Edits to a nanobody against the thioesterase THEM4

The target was the acyl-coenzyme A thioesterase THEM4 from Echinimonadaceae, and the binder was a nanobody.

Target sequence: MLQIQHASSQEVCPSDIHPNCFACSTDNPIGLGLRFIPIAPRKVQATFYTRALFQGYSNRLHGGIISTLLDAAMTHCLFSQGVEALTAELKVRFLEPVELDKRVLLEAELISKRKGIYTLEAQITLEQKRLALATAKFLCPK

Starting nanobody: QVQLQESGGGLVQAGGSLRLSCAASGNTSSINFTGWYRQAPGKEREFVAAITRRGRTYYADSVKGRFTISRDNAKNTVYLQMNSLKPEDTAVYYCASGGGDYWGQGTQVTVSS

The site centred on target residues I37 to R42, a strand running into a loop, and nearby helical S80. Binder framework residues Y37, F47 and W103 lay along that stretch, F33 and Y58 met target P38, and D101 formed a salt bridge with target R42. Numbering is sequential along each chain, not an antibody scheme.

All structures and outcomes came from computational prediction, not from measurement. Each design was built on the best so far, the incumbent, and compared with it.

Design 1. With A96L, the binder was predicted to grip far more loosely than the starting incumbent. A96, at the base of CDR3, had only grazed target P41, and with leucine no reliable pose emerged. There may have been no room for a larger side chain.

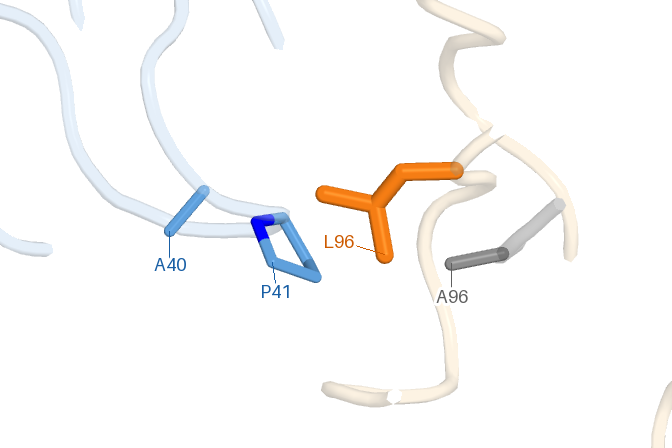
A96L near target A40 and P41, with the old side chain gray, the new one orange and target residues blue. These views use one predicted model apiece and draw its polar contacts as dashes; the text goes by what most predictions agree on, which may be fewer bonds.

Design 2. The model said F33V greatly strengthened the interface, making this the incumbent. In CDR1, phenylalanine had rested on target P38 and S80. Valine met Q81 instead, the pose shifted, and binder T52 gained contact with target G82. Removing the ring plausibly let the nanobody settle better against the end of the helix.

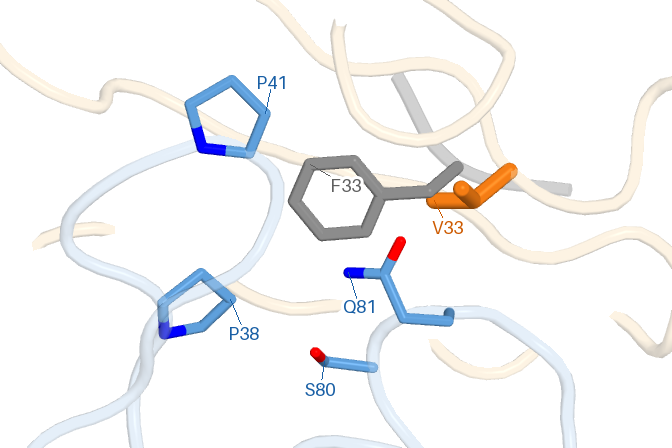
F33V with target P38, P41, S80 and Q81.

Design 3. The binder bearing N32D/R53G/R54H/R56K was predicted to engage far less tightly than the incumbent, and had no dependable pose. Binder N32 had brushed target Q81 to V83 and R54 had brushed C13 and E84, while R53 and R56 had no stable partners. Those faint contacts did not explain the loss or identify a culprit.

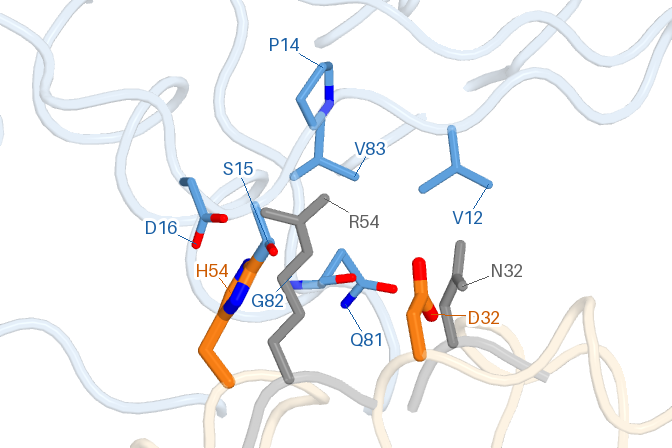
R54H and N32D with target V12, D16, Q81, G82 and V83.

Design 4. Once I31L/V33F/T34V/G99A was made, the predicted grip was far looser. Binder positions 31 and 34 stayed off the target, and A99 kept the backbone hydrogen bond to target R42 while adding packing there. F33 returned to target P38 and S80, also touching P41. Since this reversed design 2, the ring was the likeliest cause.

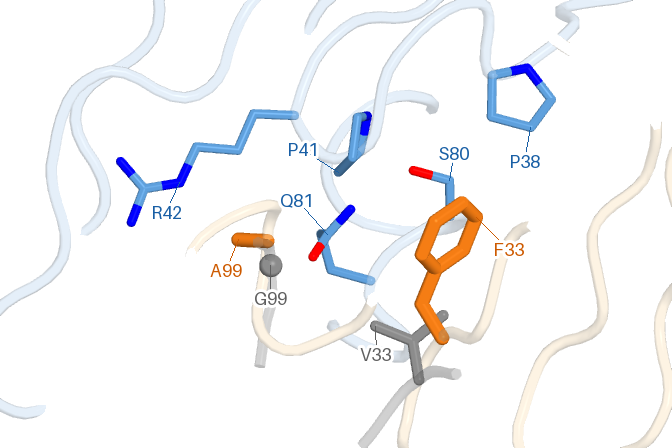
V33F and G99A with target P38, P41, R42, S80 and Q81.

Design 5. R54K left the modelled interface about as strong, and the incumbent stayed. This CDR2 arginine had only skimmed target C13 and E84, and lysine found no lasting contact. In this pose there was apparently little to lose.

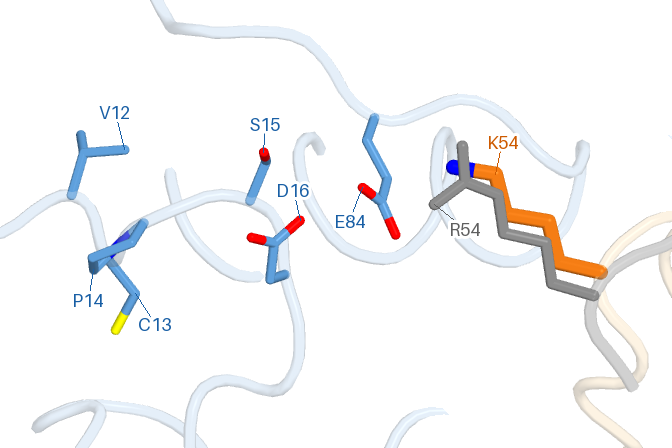
R54K with target C13, D16 and E84.

Design 6. The binder bearing G99F was predicted to engage more tightly and became the incumbent. Glycine had offered only a backbone hydrogen bond to target R42. Phenylalanine kept it and packed against R42, L78, Q81, V83, L110, K113 and Y118, apparently filling a hydrophobic pocket that glycine had left empty. The pose shifted, and binder D101 gained a salt bridge with target K113.

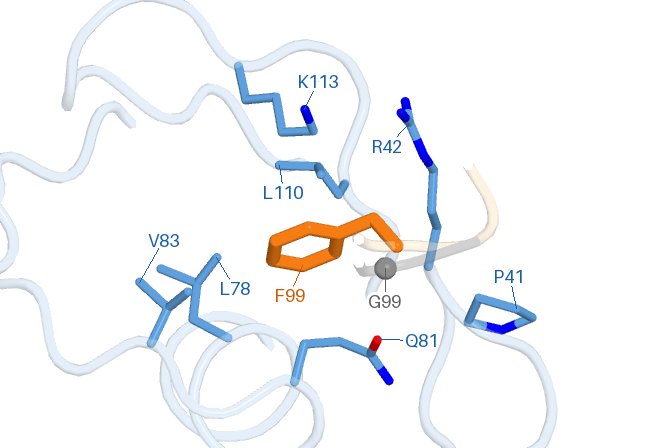
G99F with target R42, L78, Q81, V83, L110 and K113, the old binder laid onto the new pose.

Design 7. With N32D/V33W/T52E/G98A, the predicted grip was far looser than the incumbent's. Binder D32 still met target G82, E52 moved from G82 to S80, and A98 only grazed Q81 and K113. W33 spread over target P38, P41, S80 and Q81, the pose shifted, and binder F99 lost target Y118. Bulk at 33 was again a suspect, though the edits could not be separated.

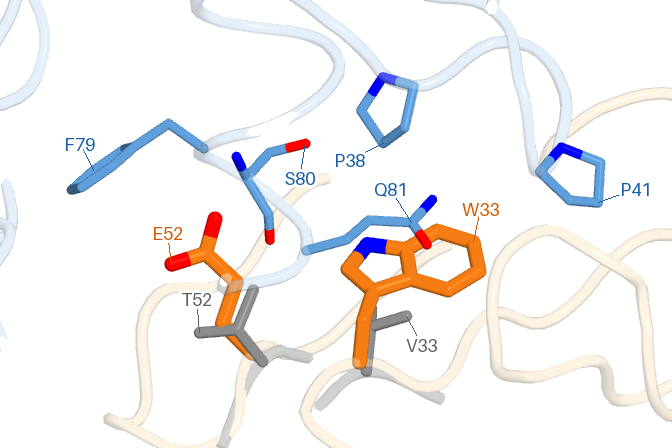
V33W and T52E with target P38, P41, S80 and Q81, the old binder laid onto the new pose.

Design 8. The model said Y58L severely weakened the interface. The CDR2 tyrosine had lain against target P38 and S80, and leucine gave no trustworthy pose. Aromatic rings stack well on proline, so the flat face was probably what mattered.

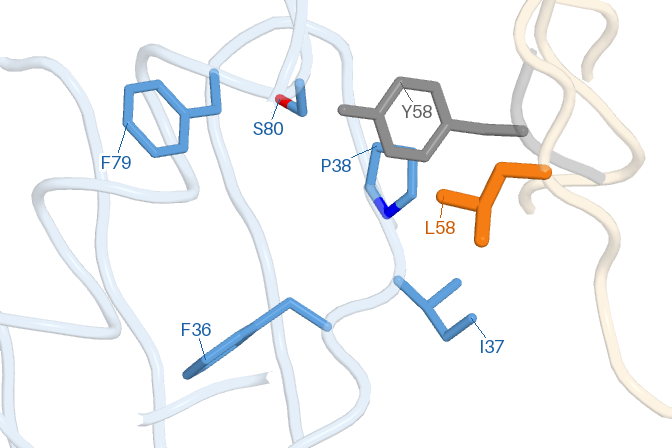
Y58L with target I37, P38, F79 and S80.

Design 9. The binder bearing R56W was predicted to engage about as tightly as the incumbent, and was not kept. Arginine had lightly touched target C13, H76 and F79, whereas tryptophan packed on V12 and C13. Extra contact here, presumably at the rim of the site, brought no clear benefit.

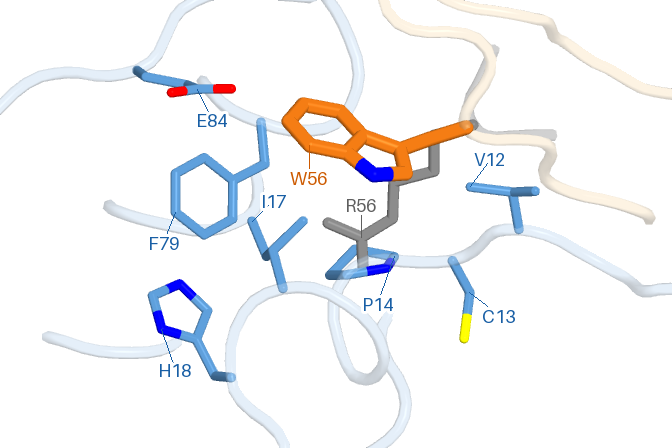
R56W with target V12, C13 and F79.

Design 10. Once Y59D was made, the predicted grip was far looser. Tyrosine had only skimmed target R35, and aspartate skimmed S8. However, the pose shifted, costing binder T52 its contact with target G82 and binder R54 the salt bridge it had by then formed with target E84. Y59 may have mattered mainly by supporting CDR2.

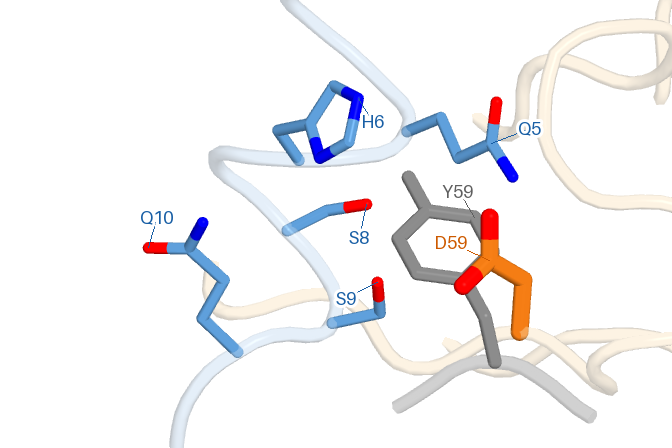
Y59D with target H6, S8, S9 and Q10.

Design 11. V33I/I51F/R56L/G100S greatly weakened the modelled interface, leaving no convincing pose. Binder V33 had packed on target Q81, I51 had no regular partner, R56 had light contacts around F79, and G100 had grazed P41. Enlarging 33, 51 or 100 could have caused crowding, but none was tested alone here.

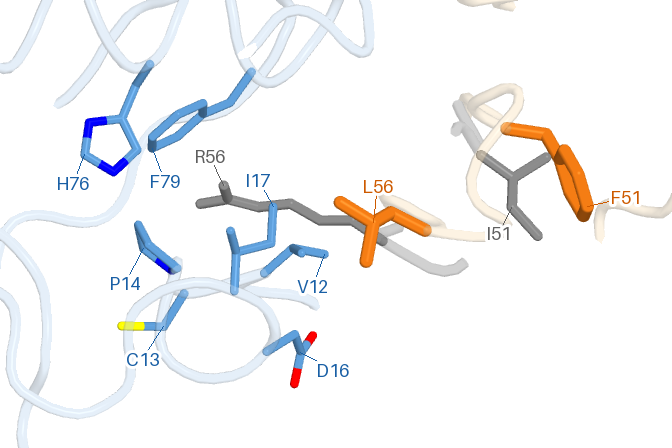
R56L and I51F with target C13, H76 and F79.

Design 12. The binder bearing G100R was predicted to engage far less tightly, again without a reliable pose. Glycine had sat just beside target P41. Arginine may have been too large, repelled by target R42, or unable to adopt the backbone shape that CDR3 needed next to F99.

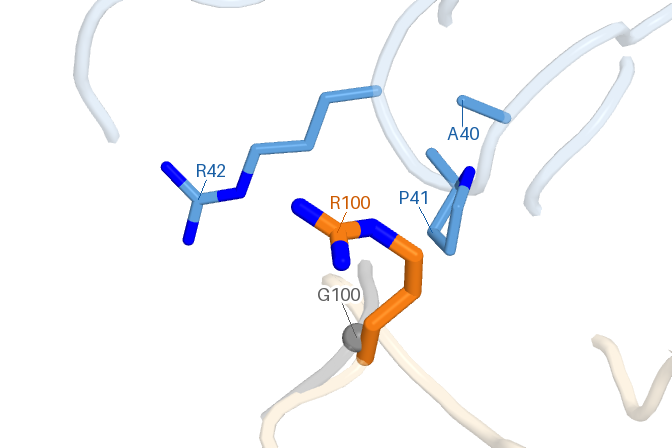
G100R with target A40, P41 and R42, the variant laid onto the earlier design's pose.

Design 13. With N32D alone, the predicted grip was far looser. Asparagine had packed on target G82, but aspartate only brushed Q81 in a shifted pose. The two are similar in size, so charge was the likely problem, since the C-terminal end of a helix tends to disfavor anions. This edit may also have contributed in designs 3 and 7.

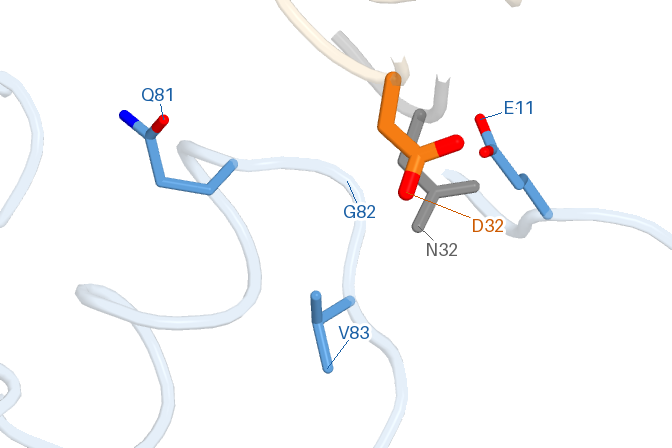
N32D with target Q81, G82 and V83.

Design 14. The model said R56N left the interface essentially intact, and the incumbent stayed. Asparagine retained only the faint touch on target F79. Together with R56W, this suggested that neither size nor charge mattered much at 56 in this pose.

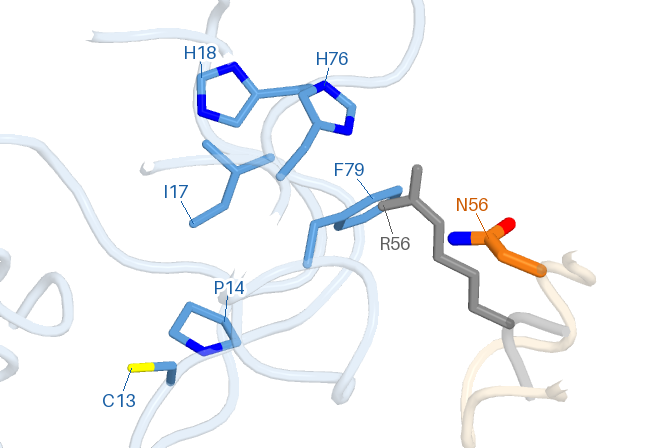
R56N with target C13, H76 and F79.

Design 15. The binder bearing R54Y/G55N/F99H/D101E was predicted to engage less tightly. Y54 traded the salt bridge with target E84 for packing on G82, N55 stayed clear of the target, and E101 lost the bridges to R42 and K113. H99 hydrogen-bonded to target Q81 but gave up L78, V83, K113 and Y118. In the shifted pose, binder R53 and Y58 gained hydrogen bonds to the backbone of target G82 and S80, respectively, which apparently could not offset those losses.

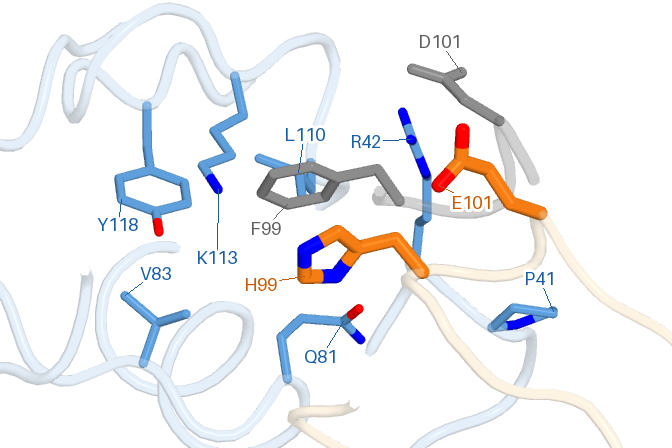
F99H and D101E with target R42, Q81, V83, L110, K113 and Y118.

Design 16. Once R53K/G55P/T57I/G98D was made, the predicted grip was tighter, and this became the incumbent. K53 remained off the target, while P55 and I57 grazed target E11. D98 formed a salt bridge with target K113, which glycine had merely brushed. The pose shifted, separating target R35 from both its salt-bridge partner, binder D61, and the like-charged binder K64. The new bridge was a plausible source of the gain, though no edit was isolated.

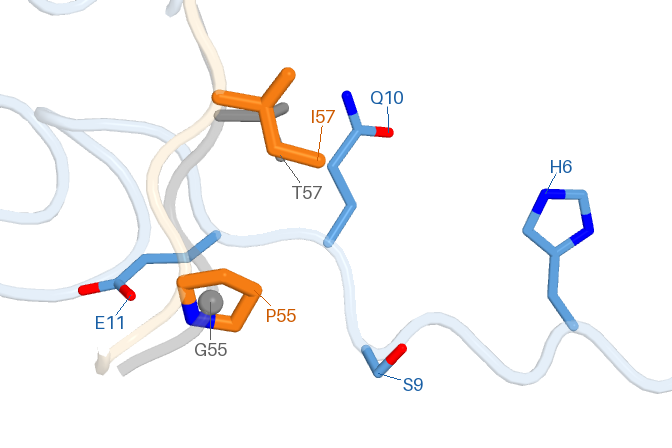
T57I and G55P with target S9, Q10 and E11.

Design 17. P55G/R56I/D98G/F99L greatly weakened the modelled interface, and the pose moved. Binder R56 had by now come to pack on target F79 and pair with E84, and isoleucine did neither. G55 lost the touch on target E11, and G98 lost the bridge to K113. L99 kept target R42 and L110 and its packing on Q81, but lost L78, V83, K113, Y118 and the backbone hydrogen bond to Q81. Poorer pocket filling and lost charge pairs probably both counted.

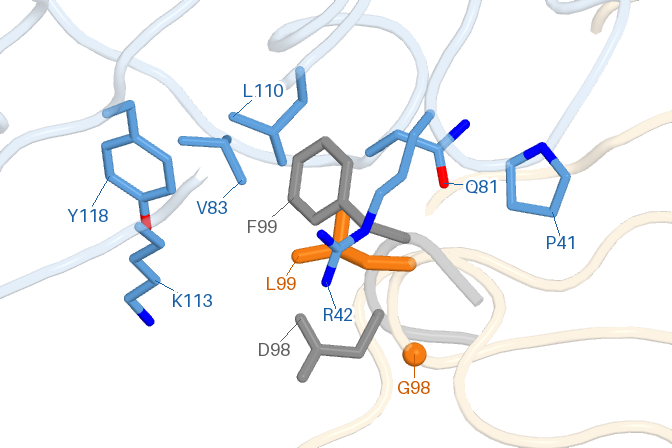
F99L and D98G with target R42, Q81, V83, L110, K113 and Y118.

The best overall was design 16, carrying F33V/R53K/G55P/T57I/G98D/G99F. Its interface was confidently modelled, and it was predicted to bind far better than the start.

Final nanobody: QVQLQESGGGLVQAGGSLRLSCAASGNTSSINVTGWYRQAPGKEREFVAAITKRPRIYYADSVKGRFTISRDNAKNTVYLQMNSLKPEDTAVYYCASDFGDYWGQGTQVTVSS

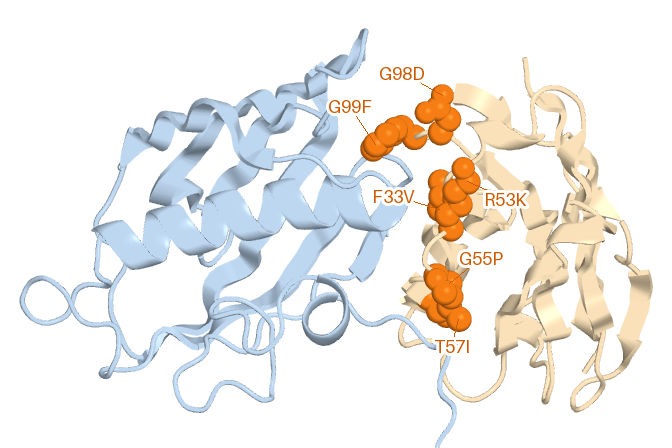
The final complex, with the target pale blue, the binder pale orange and side chains that differ from the start as orange spheres.

The predictions favored a small side chain at binder 33, valine against target Q81, and phenylalanine at 99, in the pocket around target L78, V83, L110 and Y118. They also favored neutral N32 on target G82 and aromatic Y58 on P38. Binder Y37, F47 and W103 covered target I37 to P41 throughout the comparison of start and finish, but were never edited.

Around that core, the favored design matched charges: binder D98 and D101 with target K113, D101 with R42, R54 with D16 and E84, and R56 with E84. None of these pairs was tested alone once formed, so their individual worth remained uncertain.

The things to avoid, by these predictions, were a ring at binder 33, aspartate at 32 or 59, leucine at 58, and large replacements for A96 or G100 beside target P41. Histidine and leucine at 99 also looked poorer than phenylalanine, though both were tried only alongside other edits.